The target is the GlcG protein, with the sequence: MHSKSVIGQAEVARVLAAARQEALAHQWNVTIAVVDDGGHPLGLERMDGCAAASAYIAVEKARSSALGRKETRDYEQMVNGGRTAFVTAPLLTSLEGGVPLRVDGQVVGAIGVSGVRPEQDAQVAKAGAAAIT

The starting binder has the sequence: QNYADVPDEDVQEAADFYRRRYGQKIPKGFGSEEEFMAAVRRKLQYYKSLGLLDEVKEYVKMLNQ

Predicted complex (target, then binder):
């Protein structure tokens, strides 16, 4: 049990790089955001050609995933719960593309991706998460 | 232009997208339709204040395809 684990800048860099490489392999222009387990931003990359709204959406997906301890796909397929309504206020932040970053079963942060279709956003996010899990 | 103002039709379109996606008229976590619609409006007002309302509306249209 690792109750004090905190994602560091080196881990953020690896997550961002892995997600970027996945997006590049598909020629998808996305924003990739990484947050800590409290949902506070740690890193963000907006690729050329990614719409500016996607930068805000990516951060919100990452925050929702970190605070909810779940992929944002799970919120997209479920009715909103009482305690998550604040962070998943309607529309774009509950779409696929948010994935928790886990170490030894503990959520240490999350990655959020936006810029293409939700399923593609999630594919990029999962590639990033795999870099440290 | 007042960036806080969002046309009622845009709020309704965004709310309708959410309802179709999740199959509910008032999602759980909201005590009333009024609370839900206010939350949708606040989210759209936020993006409008950033100059991004049109981009958000285009994204919603794409997701409905």

All structures and binding outcomes described here are computed predictions rather than measurements.

The first variant changes the binder from F to A at position 36 and from L to I at position 52. In the starting design, which serves as the initial template, F36 in helix 2 rests on target P90, and L52 in helix 3 on target A52, A53 and Y56. Seemingly, the variant's predicted affinity is about the same as the template's, and neither change is kept. A36 has no stable partner, while I52 retains target A53 and Y56, suggesting that the ring at position 36 is dispensable here.

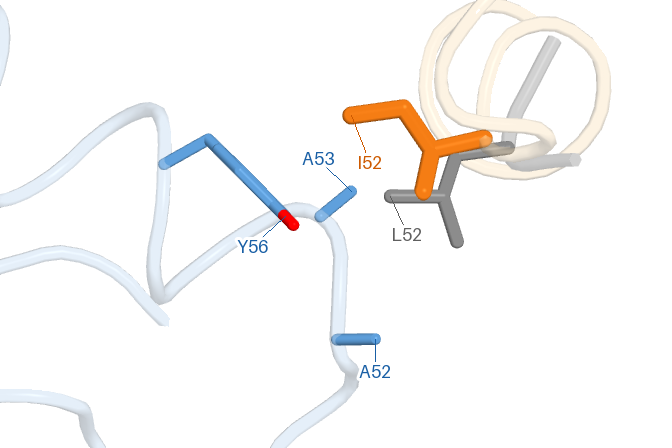
L to I at position 52, with the old side chain in gray, the new one in orange and target A52, A53 and Y56 in blue. Each close-up shows one of several predicted models, with close polar atoms joined by dashes; the text goes by what most predictions agree on, which may be fewer bonds.

L to G at position 50 and E to Q at position 55 are tried together. L50 in helix 2 lies against target Y56, and E55 in helix 3 hydrogen bonds to the backbone of target A52 and A53. The pair is predicted to render the binder far less potent at binding the target and is discarded. No reliable binding geometry emerges. Glycine removes a hydrophobic side chain and glutamine removes a charge, so either could be responsible.

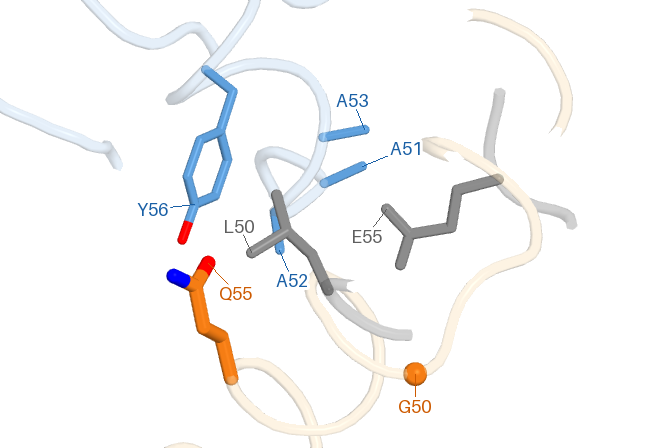
E to Q at position 55 and L to G at position 50, overlaid on the template's pose near target A52, A53 and Y56.

Another variant combines L to F at position 44, Y to V at position 46 and Y to I at position 59. In helix 2, L44 and Y46 only graze target L91 and Y56, respectively. Y59 in helix 3 contacts target I57 and L92 and hydrogen bonds to the backbone of target V116. With these changes, the modelled binder appears to bind much less tightly, so the template stands. The variant cannot be placed with confidence. Losing the reach and hydroxyl of Y59 is a plausible cause, although it is not isolated.

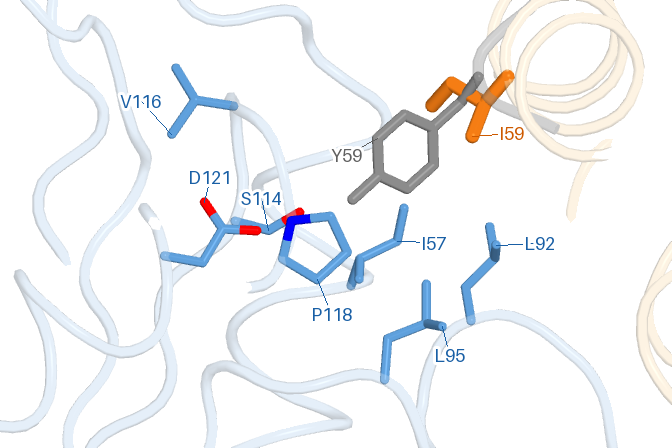
Y to I at position 59, overlaid on the template's pose near target I57, L92 and V116.

Y to F at position 47 is paired with V to I at position 60. Y47 in helix 2 leans on target Y56, whereas V60 in helix 3 makes no persistent contact. In silico, the pair should raise affinity for the target, and this variant becomes the template. F47 touches target A53 as well as Y56, while I60 remains unengaged. Elsewhere, binder R21 gains a salt bridge to target E96, and binder P27 meets target Y75. A ring without a hydroxyl may better suit this largely nonpolar patch, but I60 could contribute indirectly.

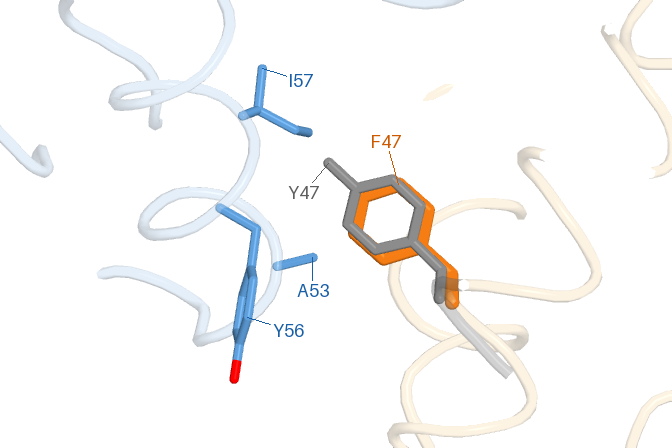
Y to F at position 47, beside target A53, Y56 and I57.

The next change is L to W at position 63, in helix 3, where leucine touches target P118 and its backbone hydrogen bonds to target R117. Against the template, the variant loses on predicted affinity, and leucine stays. Its placement is too uncertain to assign contacts, but the indole may be too bulky for this site.

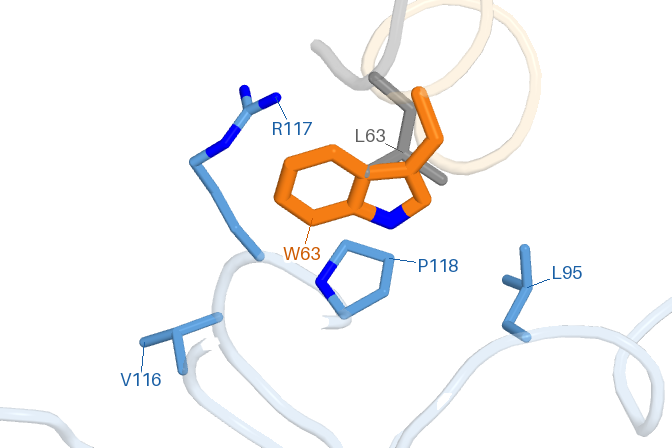
L to W at position 63, beside target L95, R117 and P118.

Y to F at position 18 alters a helix 1 residue that sits against target P90. The computed affinity seems about the same as the template's, so tyrosine is retained. F18 contacts target L91 instead, and binder V40 gains contact with that leucine as binder A14 loses it. Binder R21 also reaches target P118. These shifts may balance, with the hydroxyl contributing little.

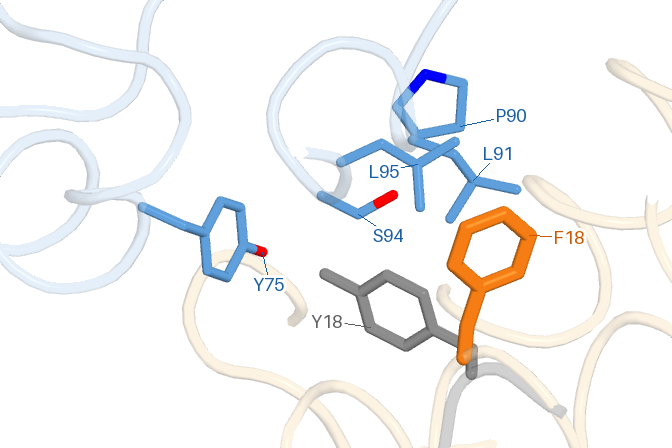
Y to F at position 18, beside target Y75, P90 and L91.

Also in helix 1, R to K at position 21 replaces an arginine that lies along target L95 and forms a salt bridge with target E96. The change is predicted to render the binder neither appreciably more nor less potent at binding, and it is not adopted. Lysine reproduces both interactions, so a positive charge on a long aliphatic stem seems sufficient.

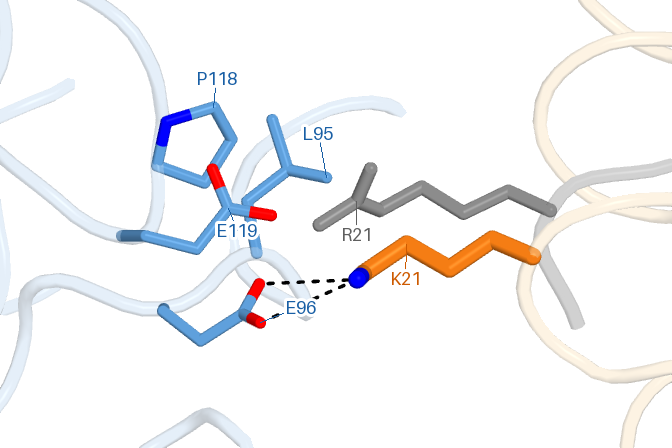
R to K at position 21, beside target L95 and E96.

A to G at position 39 accompanies E to F at position 55. A39 in helix 2 only brushes target T88, while E55 hydrogen bonds to the backbone of target A52 and A53. With both changes, the binder appears in the model to bind less tightly, and the template is unchanged. No dependable pose is obtained. Phenylalanine cannot make glutamate's hydrogen bonds, and glycine may loosen the helix, but their effects cannot be separated.

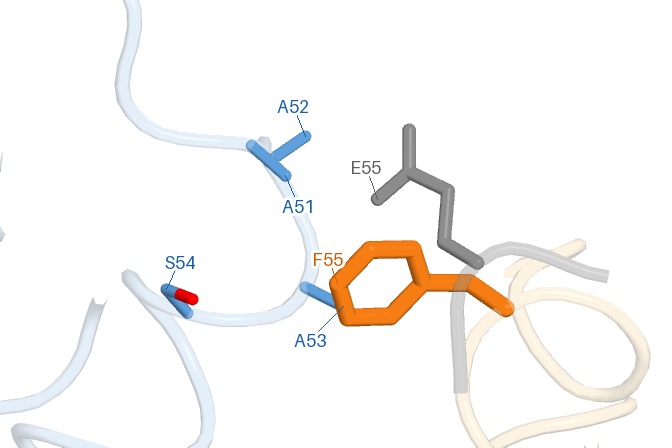
E to F at position 55, beside target A51, A52, A53 and S54.

K to E at position 43 reverses a charge in helix 2, where lysine forms a salt bridge with target E60 and touches target A89. In silico, the change should increase affinity, and it enters the template. E43 fits against target A89, L91 and L92 and hydrogen bonds to the backbone of both leucines, while binder E55 gains packing against target A53. The carboxylate probably accepts hydrogen bonds from backbone amides, an arrangement that may be worth more than the salt bridge it replaces.

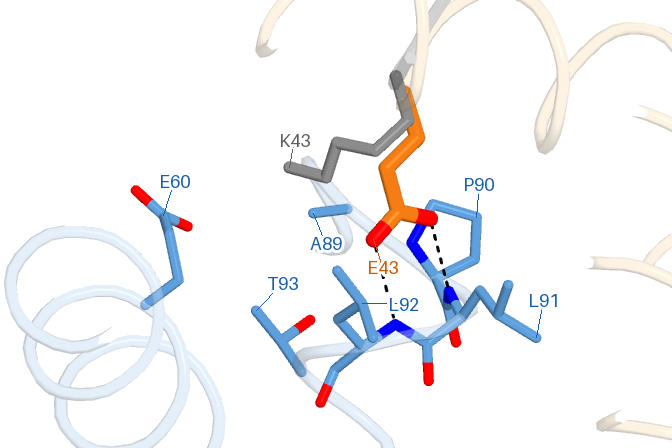
K to E at position 43, beside target E60, A89, L91 and L92.

Y to L at position 59 replaces the tyrosine that touches target L92 and hydrogen bonds to the backbone of target V116. The variant loses to the template on computed affinity and is set aside. L59 scarcely reaches target I57 and L92, and packing is also lost at binder F30, F47 and E55. Hydrophobicity alone therefore seems insufficient, with the site favoring tyrosine's length and hydroxyl.

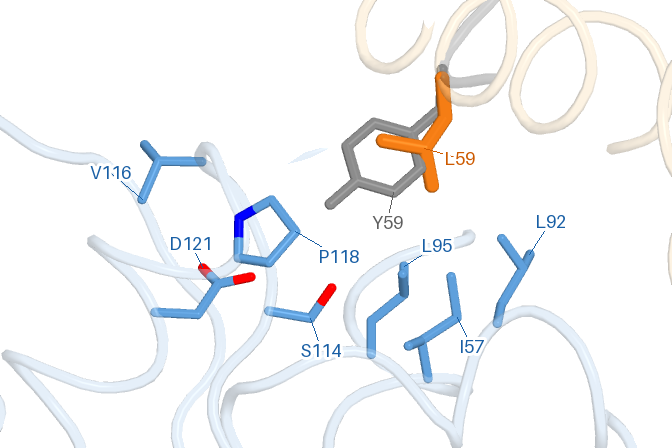
Y to L at position 59, beside target I57, L92 and V116.

A further variant carries Y to L at position 18, Q to E at position 24 and E to K at position 43. Y18 now contacts target L91, the loop residue Q24 skims target E76, and E43 holds the backbone of target L91 and L92. Its predicted affinity is seemingly lower than the template's, and it is dropped. L18 touches target P90 and L91, and E24 has no lasting contact. K43 recovers the salt bridge to target E60 but lacks the backbone bonds, a likely cause given the earlier comparison of lysine and glutamate alone.

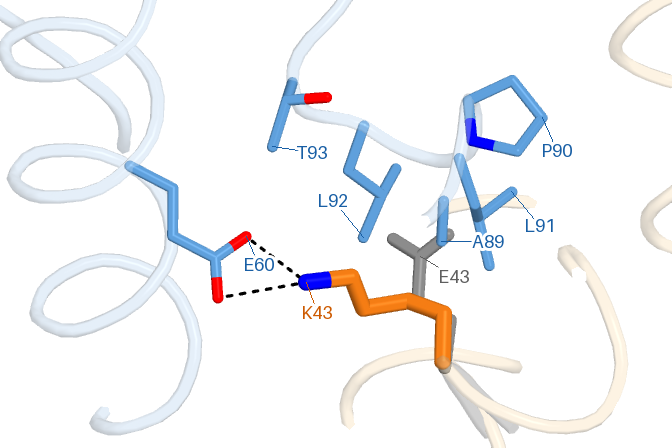
E to K at position 43, beside target E60, A89, L91 and L92.

A to G at position 14, E to D at position 43 and F to L at position 47 come next. A14 in helix 1 lightly touches target L91, E43 bonds to the backbone of target L91 and L92, and F47 nestles among target A53, Y56, I57 and L92. Together, the changes are expected to render the binder far less potent at binding, and none is kept. The model gives no trustworthy placement. Aspartate may be too short to reach the backbone, leucine may underfill the ring's site, and glycine may destabilize its helix.

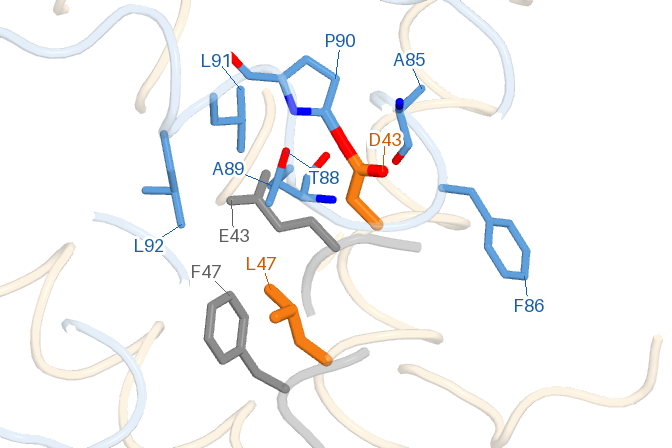
E to D at position 43 and F to L at position 47, beside target T88, A89, L91 and L92.

In helix 1, F to G at position 17 is combined with Y to W at position 22. F17 covers target L91 and L95, and Y22 hydrogen bonds to the backbone of target S94. With this pair, the modelled binder appears to bind less tightly, so the template is retained. W22 contacts target R73, S94 and L95, but G17 has no steady partner, and binder R21 loses its salt bridge to target E96. The new tryptophan contacts perhaps fail to offset these losses.

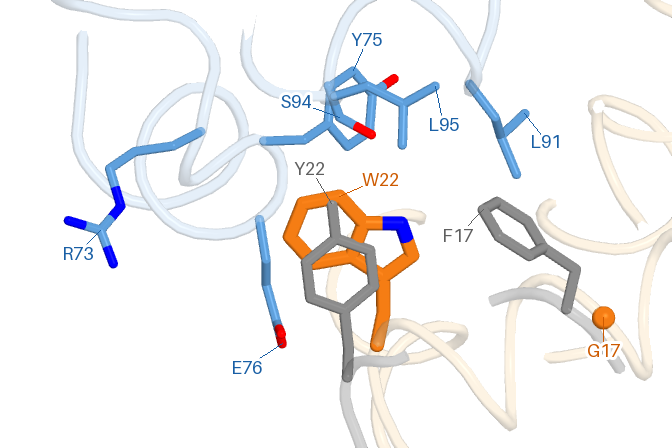
Y to W at position 22 and F to G at position 17, beside target R73, L91, S94 and L95.

The next variant introduces P to S at position 7, Q to E at position 12 and Y to E at position 22. Neither P7, in a loop, nor Q12, in helix 1, steadily contacts the target, whereas Y22 bonds to the backbone of target S94. In silico, the combination should raise affinity, and it becomes the template. S7 and E12 remain unengaged, and E22 merely grazes target Y75. The binder's loop residue F30 moves from target P90 to Y75 and L91, binder V40 gains target L91, and binder F47 loses target Y56. Repacking around that leucine may help, but the changed residues' own contacts do not explain the result.

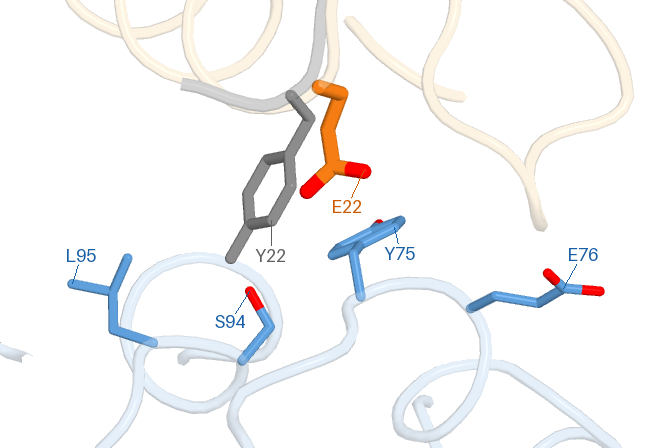
Y to E at position 22, beside target Y75, E76 and S94.

R to K at position 21, F to D at position 30 and Y to I at position 59 are then made together. R21 engages target L95 and E96, F30 rests on target Y75 and L91, and Y59 meets target L92 and V116. Against the template, the variant loses heavily on predicted affinity and is rejected. Its binding geometry is unresolved. Since lysine alone is tolerated at position 21, suspicion falls on the charge introduced at a hydrophobic contact and on the loss of Y59.

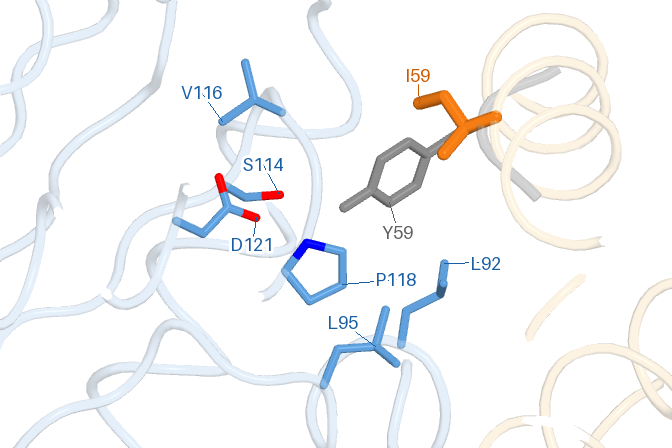
Y to I at position 59, overlaid on the template's pose near target L92, L95 and V116.

E to P at position 55 replaces the glutamate bonded to the backbone of target A52 and A53. Compared with the template's, the variant's computed affinity seems lower, and glutamate stays. P55 makes only marginal contact with target A53. Binder Y59 gains target I57 and G115, and binder M62 gains target V116, but binder L63 loses target P118. The missing hydrogen bonds probably matter, and proline may also distort helix 3.

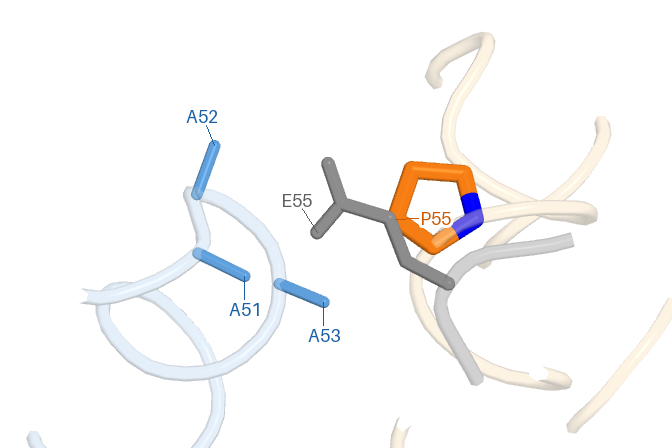
E to P at position 55, beside target A51, A52 and A53.

The best design overall has the sequence: QNYADVSDEDVEEAADFYRRREGQKIPKGFGSEEEFMAAVRRELQYFKSLGLLDEVKEYIKMLNQ

It differs from the start by S7, E12, E22, E43, F47 and I60. It is predicted to bind far better than the starting design, and its interface is modelled with confidence.

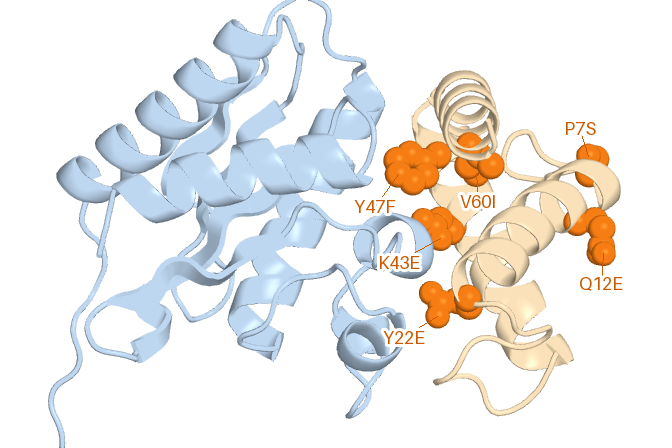
The final complex, with the target in pale blue, the binder in pale orange and side chains that differ from the start as orange spheres.

The predictions favor a binder that pairs hydrophobic packing with hydrogen bonds to the target's backbone. The best-supported choices are glutamate at position 43 for the backbone of target L91 and L92, glutamate at 55 for that of target A52 and A53, and tyrosine at 59 for that of target V116. Around these, binder Y18, F30, F36 and V40 surround target L91, binder F17 covers target L95, and binder F47, L50 and L52 line the target helix bearing A53, Y56 and I57. Binder M62 and L63 engage target R117, with L63 also touching target P118. Position 21 accepts arginine or lysine opposite target E96, and positions 18, 36 and 52 show some latitude in earlier templates.

The predictions disfavor lysine at position 43, proline at 55, an aliphatic residue at 59 and tryptophan at 63. Glycine in the helices, aspartate at 30 or 43, leucine at 47, and glutamine or phenylalanine at 55 also accompany weaker predicted binding, although only in combination with other changes.